Q: The surface at issue belongs to molybdopterin-guanine dinucleotide biosynthesis protein B from Desulfurella, and it is built mostly of loops, with greasy, charged and polar side chains close together. A nanobody covers it. These are the two starting sequences, each numbered sequentially from its first residue.

Target: MIFGGFKMSYVLGVIGHSNAGKTTLIEHIIAELKKENKLIGAIKHDVHDFEIDHKGKDTYRLKSAGASCVAISSQNKWALIQDVDKEKALKEILSFFDYCDYVFVEGYKLEDIPKIEVYRSEFSYTPLVQSGIENVILVVTDEPQRHFGVPTRHIDDYKGIVEFIKHHEHVSKMKK

Starting nanobody: EVQLVESGGGLVQAGGSLRLSCVASGIILGNGLHAWYRQPPGNERDWVATIEGGQTVYADSVKGRFTVSRDNAKNTLYLQMNSLEPEDTATYYCWDFEHNIWGQGTLVTVSS

The predicted pose of the binder on its target:
């Protein structure tokens, strides 16, 4: 701890085209960090409506009947699905993740957090790092020789990507 | 057919205002990431402003003068341009990130 006795989660965004492989990258990063017994959270921003529950489940039926909020709980985990009048701020959602060492946030492109951009040449002519998206610290790409104005790693270099993340975490904690 | 169509360009005196529109068809803009770019005569296309959900960011050259907004009921992206200067003369394009679609552009000419 650089400042006081509080542990702070390292929050890292992962942005890019919907088909660029963001979730696959996050899965690999989680697997590498899990080898070190890290506690890892993940958040997905969906700019469209979404459904996590399944037809035929009790919670799905209760929600369909008009419940504004449903929960399910067991010995080892729980879940909550809640209607909101206004989208929750990322900061509010992050408060559930204080116990994690890392939180990976898929989306939230304009939030003021450090981000990795996943860029595949087949889906975009213009990188997000060149479209006003700030605090992109790394571009993970199929074109690692291309100049993006920030460091690059190949999309399959998962070890190199994780080492970059851990270095950035270390440097970020020194600045606090 | 999927397309973005810009309109609202024209000739305006320095200090004036214009509002550009970008109407989407064949796709729904929703809360996705959209941007305005501009291409000054004889120059490369420059980024102007970006919107995603309720958040916006602007190029330094237009901060405080331009405002991007979106009306989902009309499936339309807007660029309100105030305090226009001759340096704002360009063809203005809208861009949909998810589908990588550009409009055909609308010309803005700012006379001194």
């Amino acid at each position: 701890m650089i400042f006081g006795g509080f542990k702070m989660s390292y929050v890292l965004g992962v942005i890019g085209h919907s088909n660029a492989g963001k979730t696959t990258l996050i899965e690999h990063i989680i697997a590498e960090l899990k080898k070190e017994n890290k506690l890892i959270g993940a958040i997905k921003h969906d700019v469209h409506d979404f459904e996590i529950d399944h037809k035929g489940k009790d919670t799905y039926r209760l929600k369909s009947a008009g419940a504004s909020c449903v929960a399910i709980s067991s010995q080892n985990k729980w879940a909550l699905i809640q209607d909101v009048d206004k989208e929750k701020a990322l900061k509010e959602i992050l408060s559930f993740f204080d116990y994690c060492d890392y939180v990976f946030v898929e989306g939230y492109k304009l939030e003021d957090i450090p981000k990795i951009e996943v860029y595949r040449s087949e889906f975009s002519y213009t990188p997000l790092v060149q479209s006003g998206i700030e605090n992109v610290i790394l571009v993970v790409t199929d074109e690692p020789q291309r100049h993006f104005g920030v460091p690059t790693r190949h999309i399959d270099d998962y070890k190199g990507i994780v080492e970059f993340i851990k270095h950035h975490e270390h440097v970020s904690k020194m600045k606090k | 057919e999927v397309q973005l169509v810009e309109s609202g360009g024209g000739l305006v005196q320095a200090g004036g205002s214009l509002r550009l529109s970008c109407v989407a068809s064949g796709i729904i803009l929703g809360n996705g990431l959209h941007a305005w770019y501009r291409q000054p005569p004889g120059n490369e296309r420059d980024w102007v402003a970006t919107i995603e959900g309720g958040q916006t960011v602007y190029a330094d050259s237009v901060k405080g003068r331009f405002t991007v907004s979106r009306d989902n009921a009309k499936n339309t992206l807007y660029l309100q341009m105030n305090s226009l200067e001759p340096e704002d003369t360009a063809t203005y394009y809208c861009w949909d990130f998810e589908h990588n679609i550009w409009g055909q552009g609308t010309l803005v000419t700012v006379s001194s």

What does the nanobody touch?

A: Everything here, the structures as well as the direction of each change in binding, comes from computation and has not been checked by experiment. In the model, the target offers Lys109 and Leu110, the helix residue Leu128, the 131-133 loop, and the polar stretches around His17 and Tyr125. On the binder, Leu33 in CDR1 packs against target Lys109 and Leu128. In CDR2, Glu52 forms a salt bridge with Lys109, and Thr50 hydrogen-bonds to the backbone of Ser131. In CDR3, Phe97 lies against Gly16, His17, Lys109 and Leu128, while Glu98 bonds to His17 and Ser18.

Q: Take a first variant with T50S and T56A in CDR2 and F97R in CDR3. How does it fare?

A: It ranks far lower, so the parent is unchanged. Thr50 has its Ser131 bond and Thr56 only grazes Leu110, whereas Phe97 has broad packing. The variant has no reliably predicted pose, so its new contacts can't be read. Arg97 would bring positive charge close to target Lys109, a plausible problem, though the three substitutions are not separated.

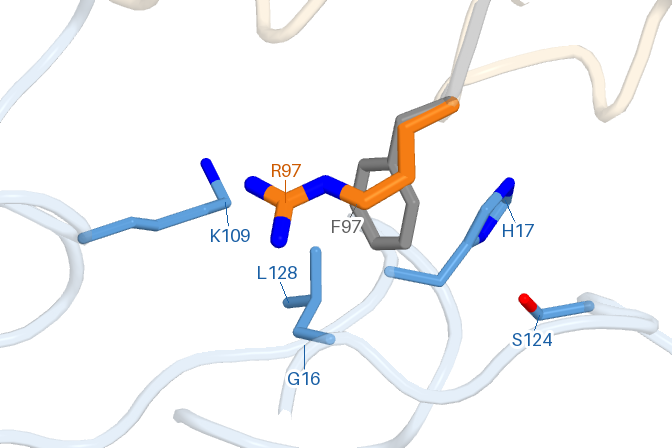
F97R laid onto the earlier design's pose, with the old side chain gray, the new one orange and target residues Gly16, His17, Lys109, Ser124 and Leu128 blue. Here and below, any dashes link polar atoms that lie close in one sampled model; the text counts only contacts that most of the models share.

Q: What about L33F in CDR1 together with T50S and Q55K in CDR2?

A: Predicted affinity increases, and all three substitutions carry forward into a new parent. Phe33 still packs on target Lys109 and Leu128 and now also reaches Leu110, Ser131 and Ile133. Ser50 keeps the bond to the Ser131 backbone, and Lys55 adds Glu111 to the old contact with Leu110. The larger, aromatic Phe33 probably helps by covering more greasy surface, but the gain belongs to the trio.

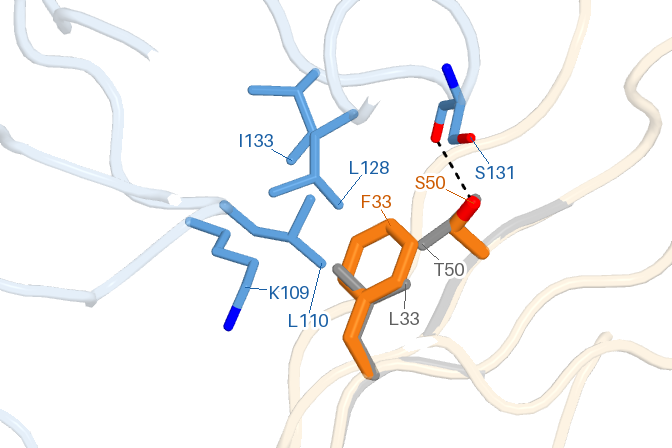
L33F and T50S beside target residues Lys109, Leu110, Leu128, Ser131 and Ile133.

Q: Now put leucine back with F33L, and add H34Q next to it in CDR1.

A: This variant ranks lower than the parent, which stays. Leu33 holds on to Lys109 and Leu110 but loses Leu128, Ser131 and Ile133. Neither His34 nor Gln34 has a steady target contact. Around them, Trp47 gives up its bond to the Ser131 backbone. The smaller side chain at 33 is the likelier cause, since it leaves greasy surface uncovered.

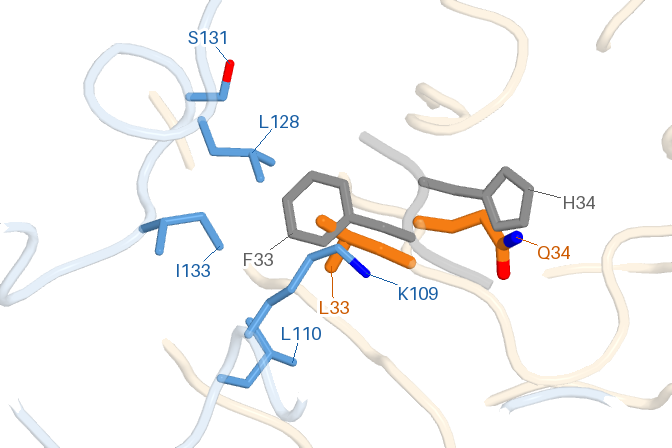
F33L and H34Q, with target residues Lys109, Leu110, Leu128, Ser131 and Ile133.

Q: Two polar substitutions next: G32N in CDR1 and N100D in CDR3.

A: The ranking is about level with the parent, so neither is adopted. Asn32 only brushes target Val47 and His48, much as Gly32 brushes Val47. Asp100 keeps Asn100's packing on Ser124, and its side chain gains a hydrogen bond to the backbone of Tyr125. That extra bond brings no visible benefit in this pairing, and the contacts don't say why.

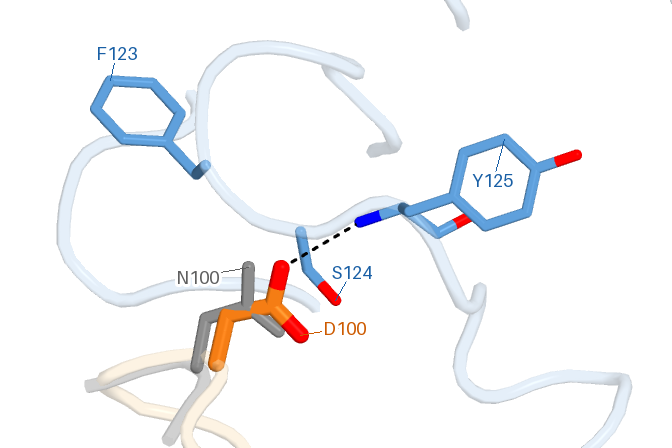
N100D near target residues Phe123, Ser124 and Tyr125.

Q: And N100D paired with G54D in CDR2 instead?

A: Again the variant is roughly even with the parent, which is kept. Position 54 makes no steady contact with the target as glycine or as aspartate, so a charge there has little to act on. Asp100 repeats its bond to the Tyr125 backbone and its packing on Ser124.

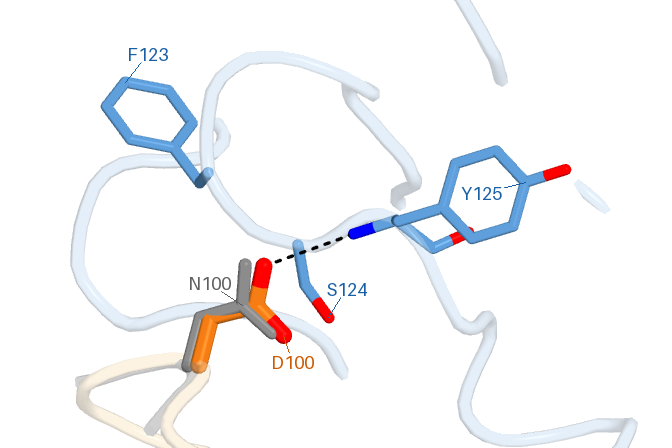
N100D in the G54D pairing, with target residues Phe123, Ser124 and Tyr125.

Q: Suppose two greasy side chains shrink: F33V in CDR1 and V57A in CDR2.

A: Predicted affinity decreases sharply, and the parent stands. Before the change, Phe33 spans Lys109, Leu110, Leu128, Ser131 and Ile133 of the target, and Val57 packs on Leu110 and Gly132. No dependable pose emerges for the variant. Both replacements are smaller, so lost greasy contact is a reasonable explanation, with the blame shared between them.

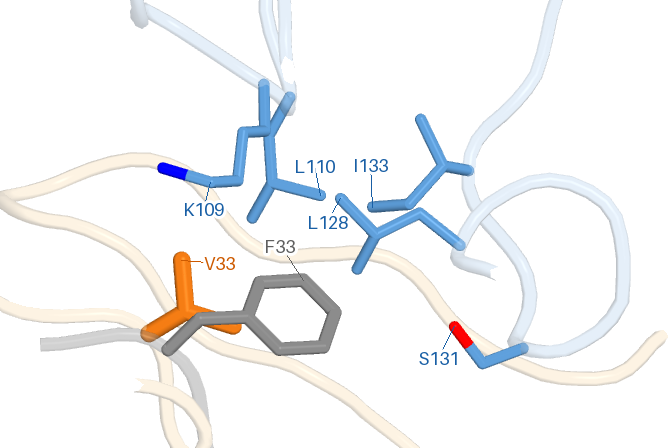
F33V and the surrounding target residues Lys109, Leu110, Leu128, Ser131 and Ile133.

Q: What if F33S, E52D and N100T are made together, one in each CDR?

A: The variant falls far below the parent, so none is kept. Phe33 is the broad aromatic contact, Glu52 pairs with target Lys109 and also packs on Leu110, and Asn100 touches Ser124. The new pose is too uncertain to show what replaces these. Serine at 33 is small and polar, a poor match for a greasy patch; Asp52 keeps the charge on a shorter side chain. Their separate costs are unknown.

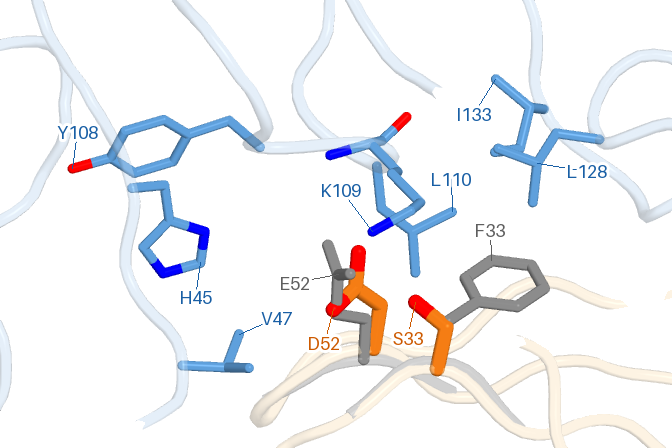
F33S and E52D laid onto the earlier design's pose, near target residues His45, Val47, Tyr108, Lys109, Leu110, Leu128 and Ile133.

Q: Try G32A and F33L in CDR1 with K55Y in CDR2.

A: It ranks lower, and the parent remains. Tyr55 actually gains ground, packing on target Tyr108, Leu110 and Glu111 and hydrogen-bonding to Glu111. Ala32 still only grazes Val47. Leu33, however, loses Leu128, Ser131 and Ile133, and Ser50 drops its bond to the Ser131 backbone. As in the earlier F33L variant, the smaller side chain at 33 is the likely weakness, though not an isolated one.

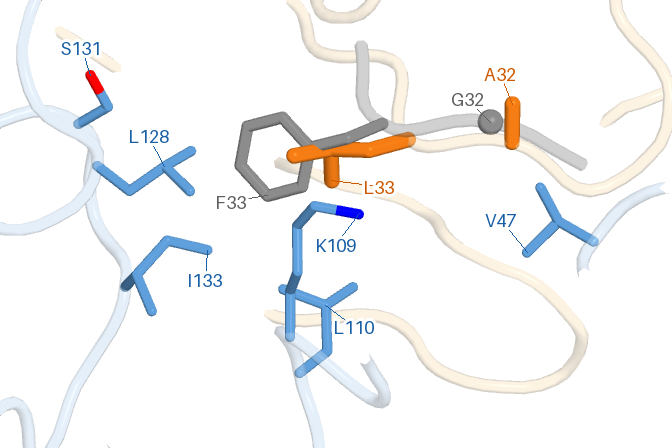
G32A and F33L, with target residues Val47, Lys109, Leu110, Leu128, Ser131 and Ile133.

Q: Next, S50F in CDR2 along with N100D in CDR3.

A: Predicted affinity increases, and both substitutions enter the new parent. Ser50's bond to the Ser131 backbone disappears, and Phe50 instead packs on Leu110, Gly132 and Ile133 of the target. Asp100 bonds to Ser124 and to the Tyr125 backbone. Because N100D is level with the parent in two earlier pairings, the greasy aromatic at 50 looks like the main source of the gain, but this variant doesn't prove it.

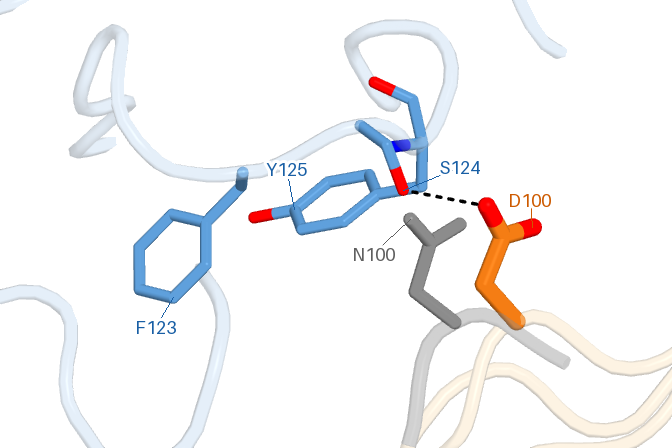
N100D in the S50F pairing, beside target residues Phe123, Ser124 and Tyr125.

Q: On this parent, what happens with E52V in CDR2 and E98L in CDR3?

A: The variant ranks far lower and is dropped. Glu52 packs on His45, Lys109 and Leu110 and forms the salt bridge with Lys109; Glu98 packs on His17 and bonds to Ser18. Valine and leucine carry no charge and cannot form such polar links, which may explain the fall. With no trustworthy pose and two glutamates gone, their shares can't be divided.

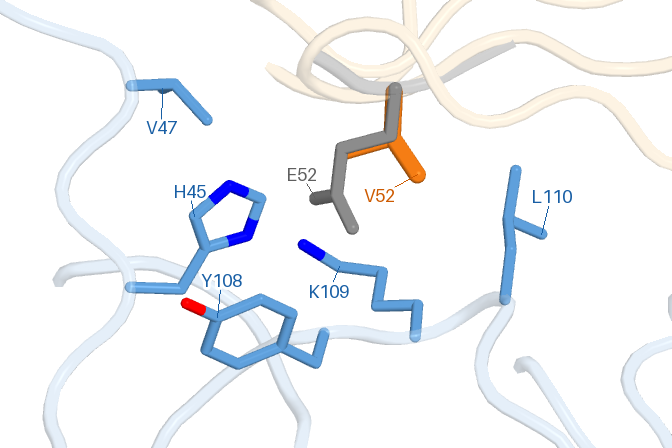
E52V laid onto the earlier design's pose, near target residues His45, Val47, Tyr108, Lys109 and Leu110.

Q: Then two CDR2 changes, K55S and V57F?

A: Predicted affinity decreases, so the parent holds. Ser55 still packs on target Leu110, and Phe57 keeps Leu110 while adding Glu134. Elsewhere, Asp100 loses its bond to Ser124, and Glu98 gains one to the Ser18 backbone. These contacts don't clearly account for the lower rank; more contact by Phe57 is evidently not enough.

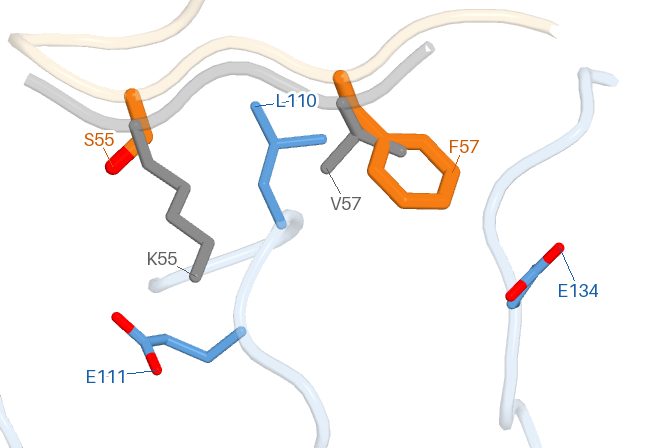
K55S and V57F, with target residues Leu110, Glu111 and Glu134.

Q: Consider neighbors in CDR3: F97H and E98K.

A: This one ranks far below the parent, which stays. Phe97 packs on Gly16, His17, Lys109, Tyr125 and Leu128, but His97 retains only Leu128. Lys98 keeps the hydrogen bond from its own backbone to His17, yet loses the packing there and the bond to Ser18. The more polar ring at 97 probably suits this mixed pocket less well, although the reversed charge at 98 may matter too.

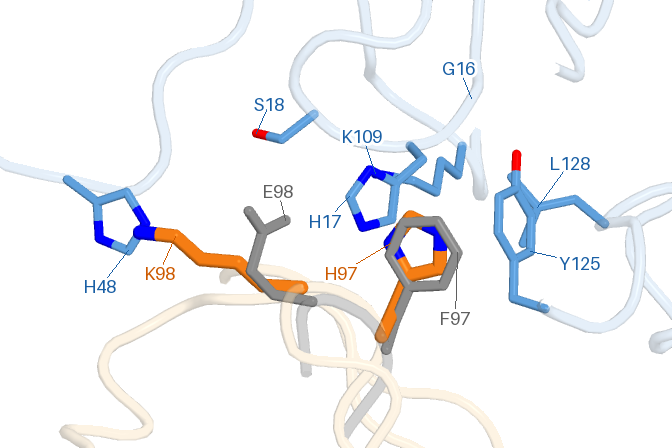
F97H and E98K among target residues Gly16, His17, Ser18, His48, Lys109, Tyr125 and Leu128.

Q: What about F97D with D100N?

A: Predicted affinity drops by a large margin, and neither substitution is kept. Asp97 does form a salt bridge with target Lys109, but Phe97's packing is gone and Glu52 loses its own salt bridge to that lysine. Asn100 packs on His17 in place of its links to Ser124 and Tyr125. One charged contact seems to replace another, without making up for the lost aromatic surface.

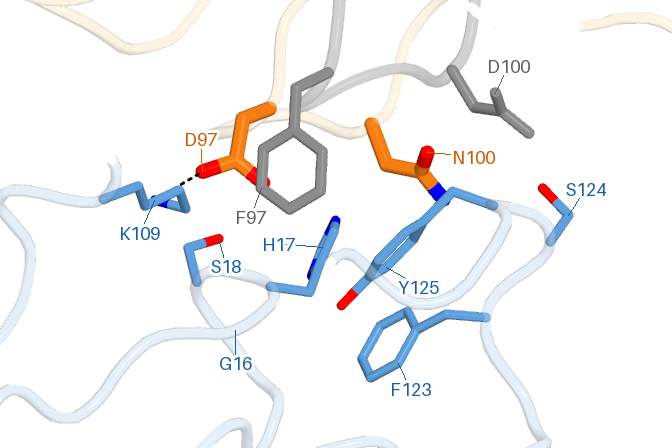
F97D and D100N near target residues Gly16, His17, Ser18, Lys109, Phe123, Ser124 and Tyr125.

Q: Return to E52V, this time with D100M in CDR3.

A: The result is again far lower than the parent, which is retained. The variant removes Glu52's charge pairing with Lys109 and Asp100's bonds to Ser124 and the Tyr125 backbone. Two uncharged side chains are likely poor substitutes at these polar spots. The pose is unreliable, so nothing finer can be said, and the two effects remain mixed.

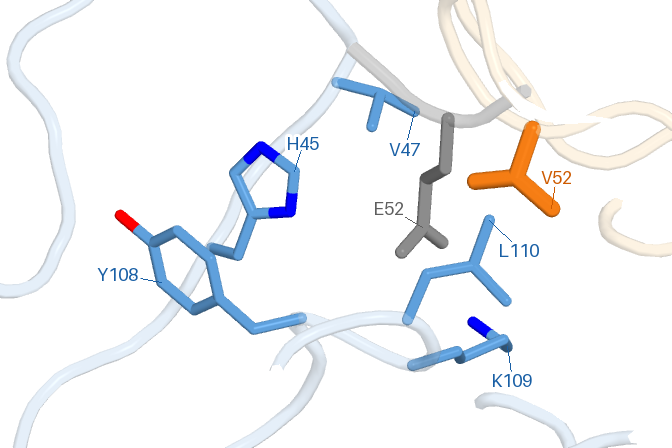
E52V, with target residues His45, Val47, Tyr108, Lys109 and Leu110.

Q: How does CDR2 take G53P and K55V?

A: Badly in the predictions: the variant ranks far lower, and the parent is unchanged. Gly53 barely meets target Glu87, and Lys55 packs on Leu110, so few direct contacts are at stake. Proline is rigid where glycine is flexible, and that may disturb the loop, but without a dependable pose this is only a possibility.

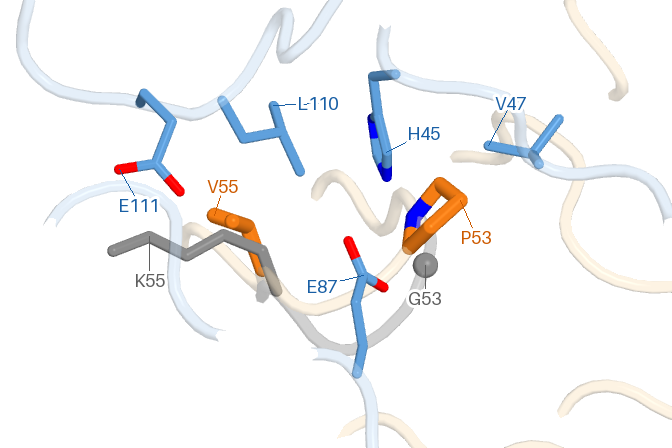
G53P and K55V laid onto the earlier design's pose, near target residues His45, Val47, Glu87, Leu110 and Glu111.

Q: Now a different aromatic, F97W, with N31D in CDR1.

A: The variant ranks lower, though without the steep fall of the other substitutions at 97. The parent stays. Trp97 keeps Gly16, His17, Lys109 and Leu128, and its side chain bonds to the backbone of Thr126, but it loses Tyr125. Asp31 still packs on Val47. Asp100 loses its Ser124 bond. Tryptophan's greater bulk may fit less neatly, but the contacts leave the cause open.

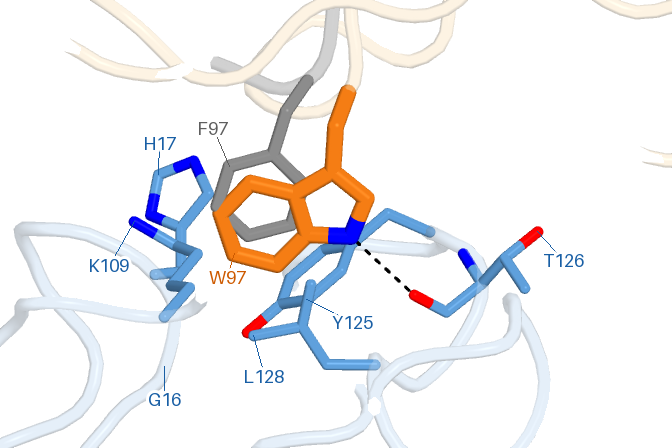
F97W beside target residues Gly16, His17, Lys109, Tyr125, Thr126 and Leu128.

Q: And E52S, F97N and E98T together?

A: Predicted affinity decreases greatly, so the parent stands. Three well-connected side chains go at once: Glu52 at Lys109, Phe97 across the pocket from Gly16 to Leu128, and Glu98 at His17 and Ser18. The replacements are smaller and uncharged, which plausibly weakens both the packing and the charge pairing. The pose can't be trusted, and no single substitution can be blamed.

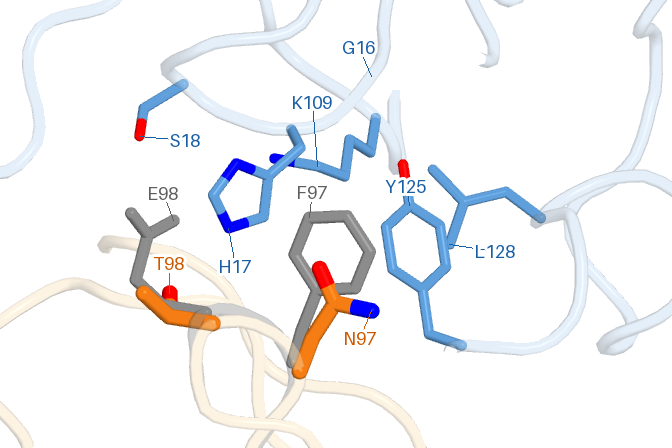
F97N and E98T laid onto the earlier design's pose, with target residues Gly16, His17, Ser18, Lys109, Tyr125 and Leu128.

Q: Last, N31D in CDR1, V57S in CDR2 and D100P in CDR3.

A: It ranks lower, and the parent is kept. Asp31 and Ser57 now merely graze Val47 and Leu110, where Asn31 and Val57 pack. Pro100 loses the bonds to Ser124 and the Tyr125 backbone, touching only His17 and Phe123 lightly. Proline's side chain cannot hydrogen-bond, which may contribute, but all three contacts weaken together.

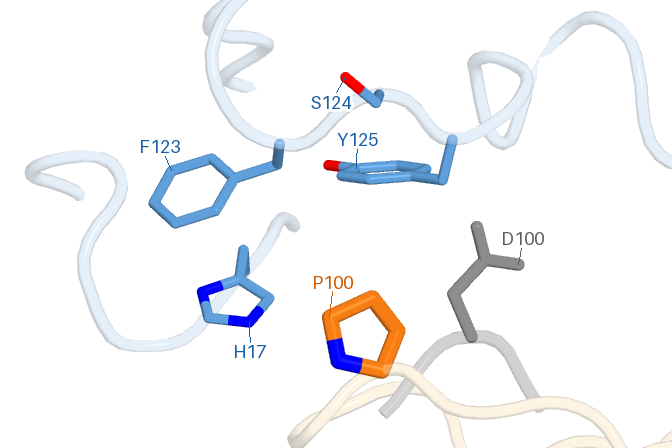
D100P near target residues His17, Phe123, Ser124 and Tyr125.

Q: Which design is the overall best, then?

A: It is the parent formed by S50F and N100D on top of L33F and Q55K. It ranks far higher than the starting nanobody, and its modelled interface carries moderate confidence.

Final nanobody: EVQLVESGGGLVQAGGSLRLSCVASGIILGNGFHAWYRQPPGNERDWVAFIEGGKTVYADSVKGRFTVSRDNAKNTLYLQMNSLEPEDTATYYCWDFEHDIWGQGTLVTVSS

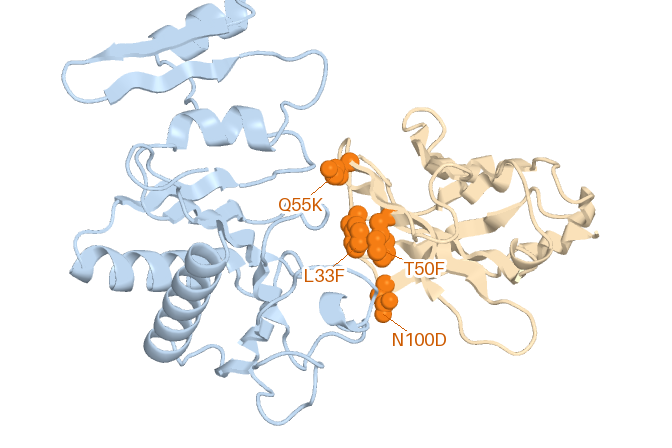
The whole final complex, with the target pale blue, the binder pale orange and the side chains that differ from the start shown as orange spheres.

Q: So what does this target want from a binder?

A: The predictions favor greasy aromatics against its greasy patches and well-placed negative charge beside them. At binder position 33, phenylalanine covers Lys109, Leu110, Leu128 and Ile133; every variant with leucine, valine or serine there ranks lower. At 50, phenylalanine on Leu110, Gly132 and Ile133 appears better than serine. At 97, phenylalanine is preferred: tryptophan ranks lower, and arginine, histidine, aspartate and asparagine appear only in variants that fall far.

Glutamate is the safest choice at 52, facing Lys109, and at 98, facing His17 and Ser18. Every replacement tried at either position sits in a far lower variant, always with company. At 100, asparagine and aspartate are close to interchangeable before S50F; aspartate adds polar links to Ser124 and Tyr125, while threonine, methionine and proline occur only in losing combinations. Lys55 and Val57 are best left alone for now, though their own contributions are unresolved. The predictions advise against shrinking the aromatics, removing the glutamates, or putting proline at 53, with the caution that most of these substitutions are tested only in combination.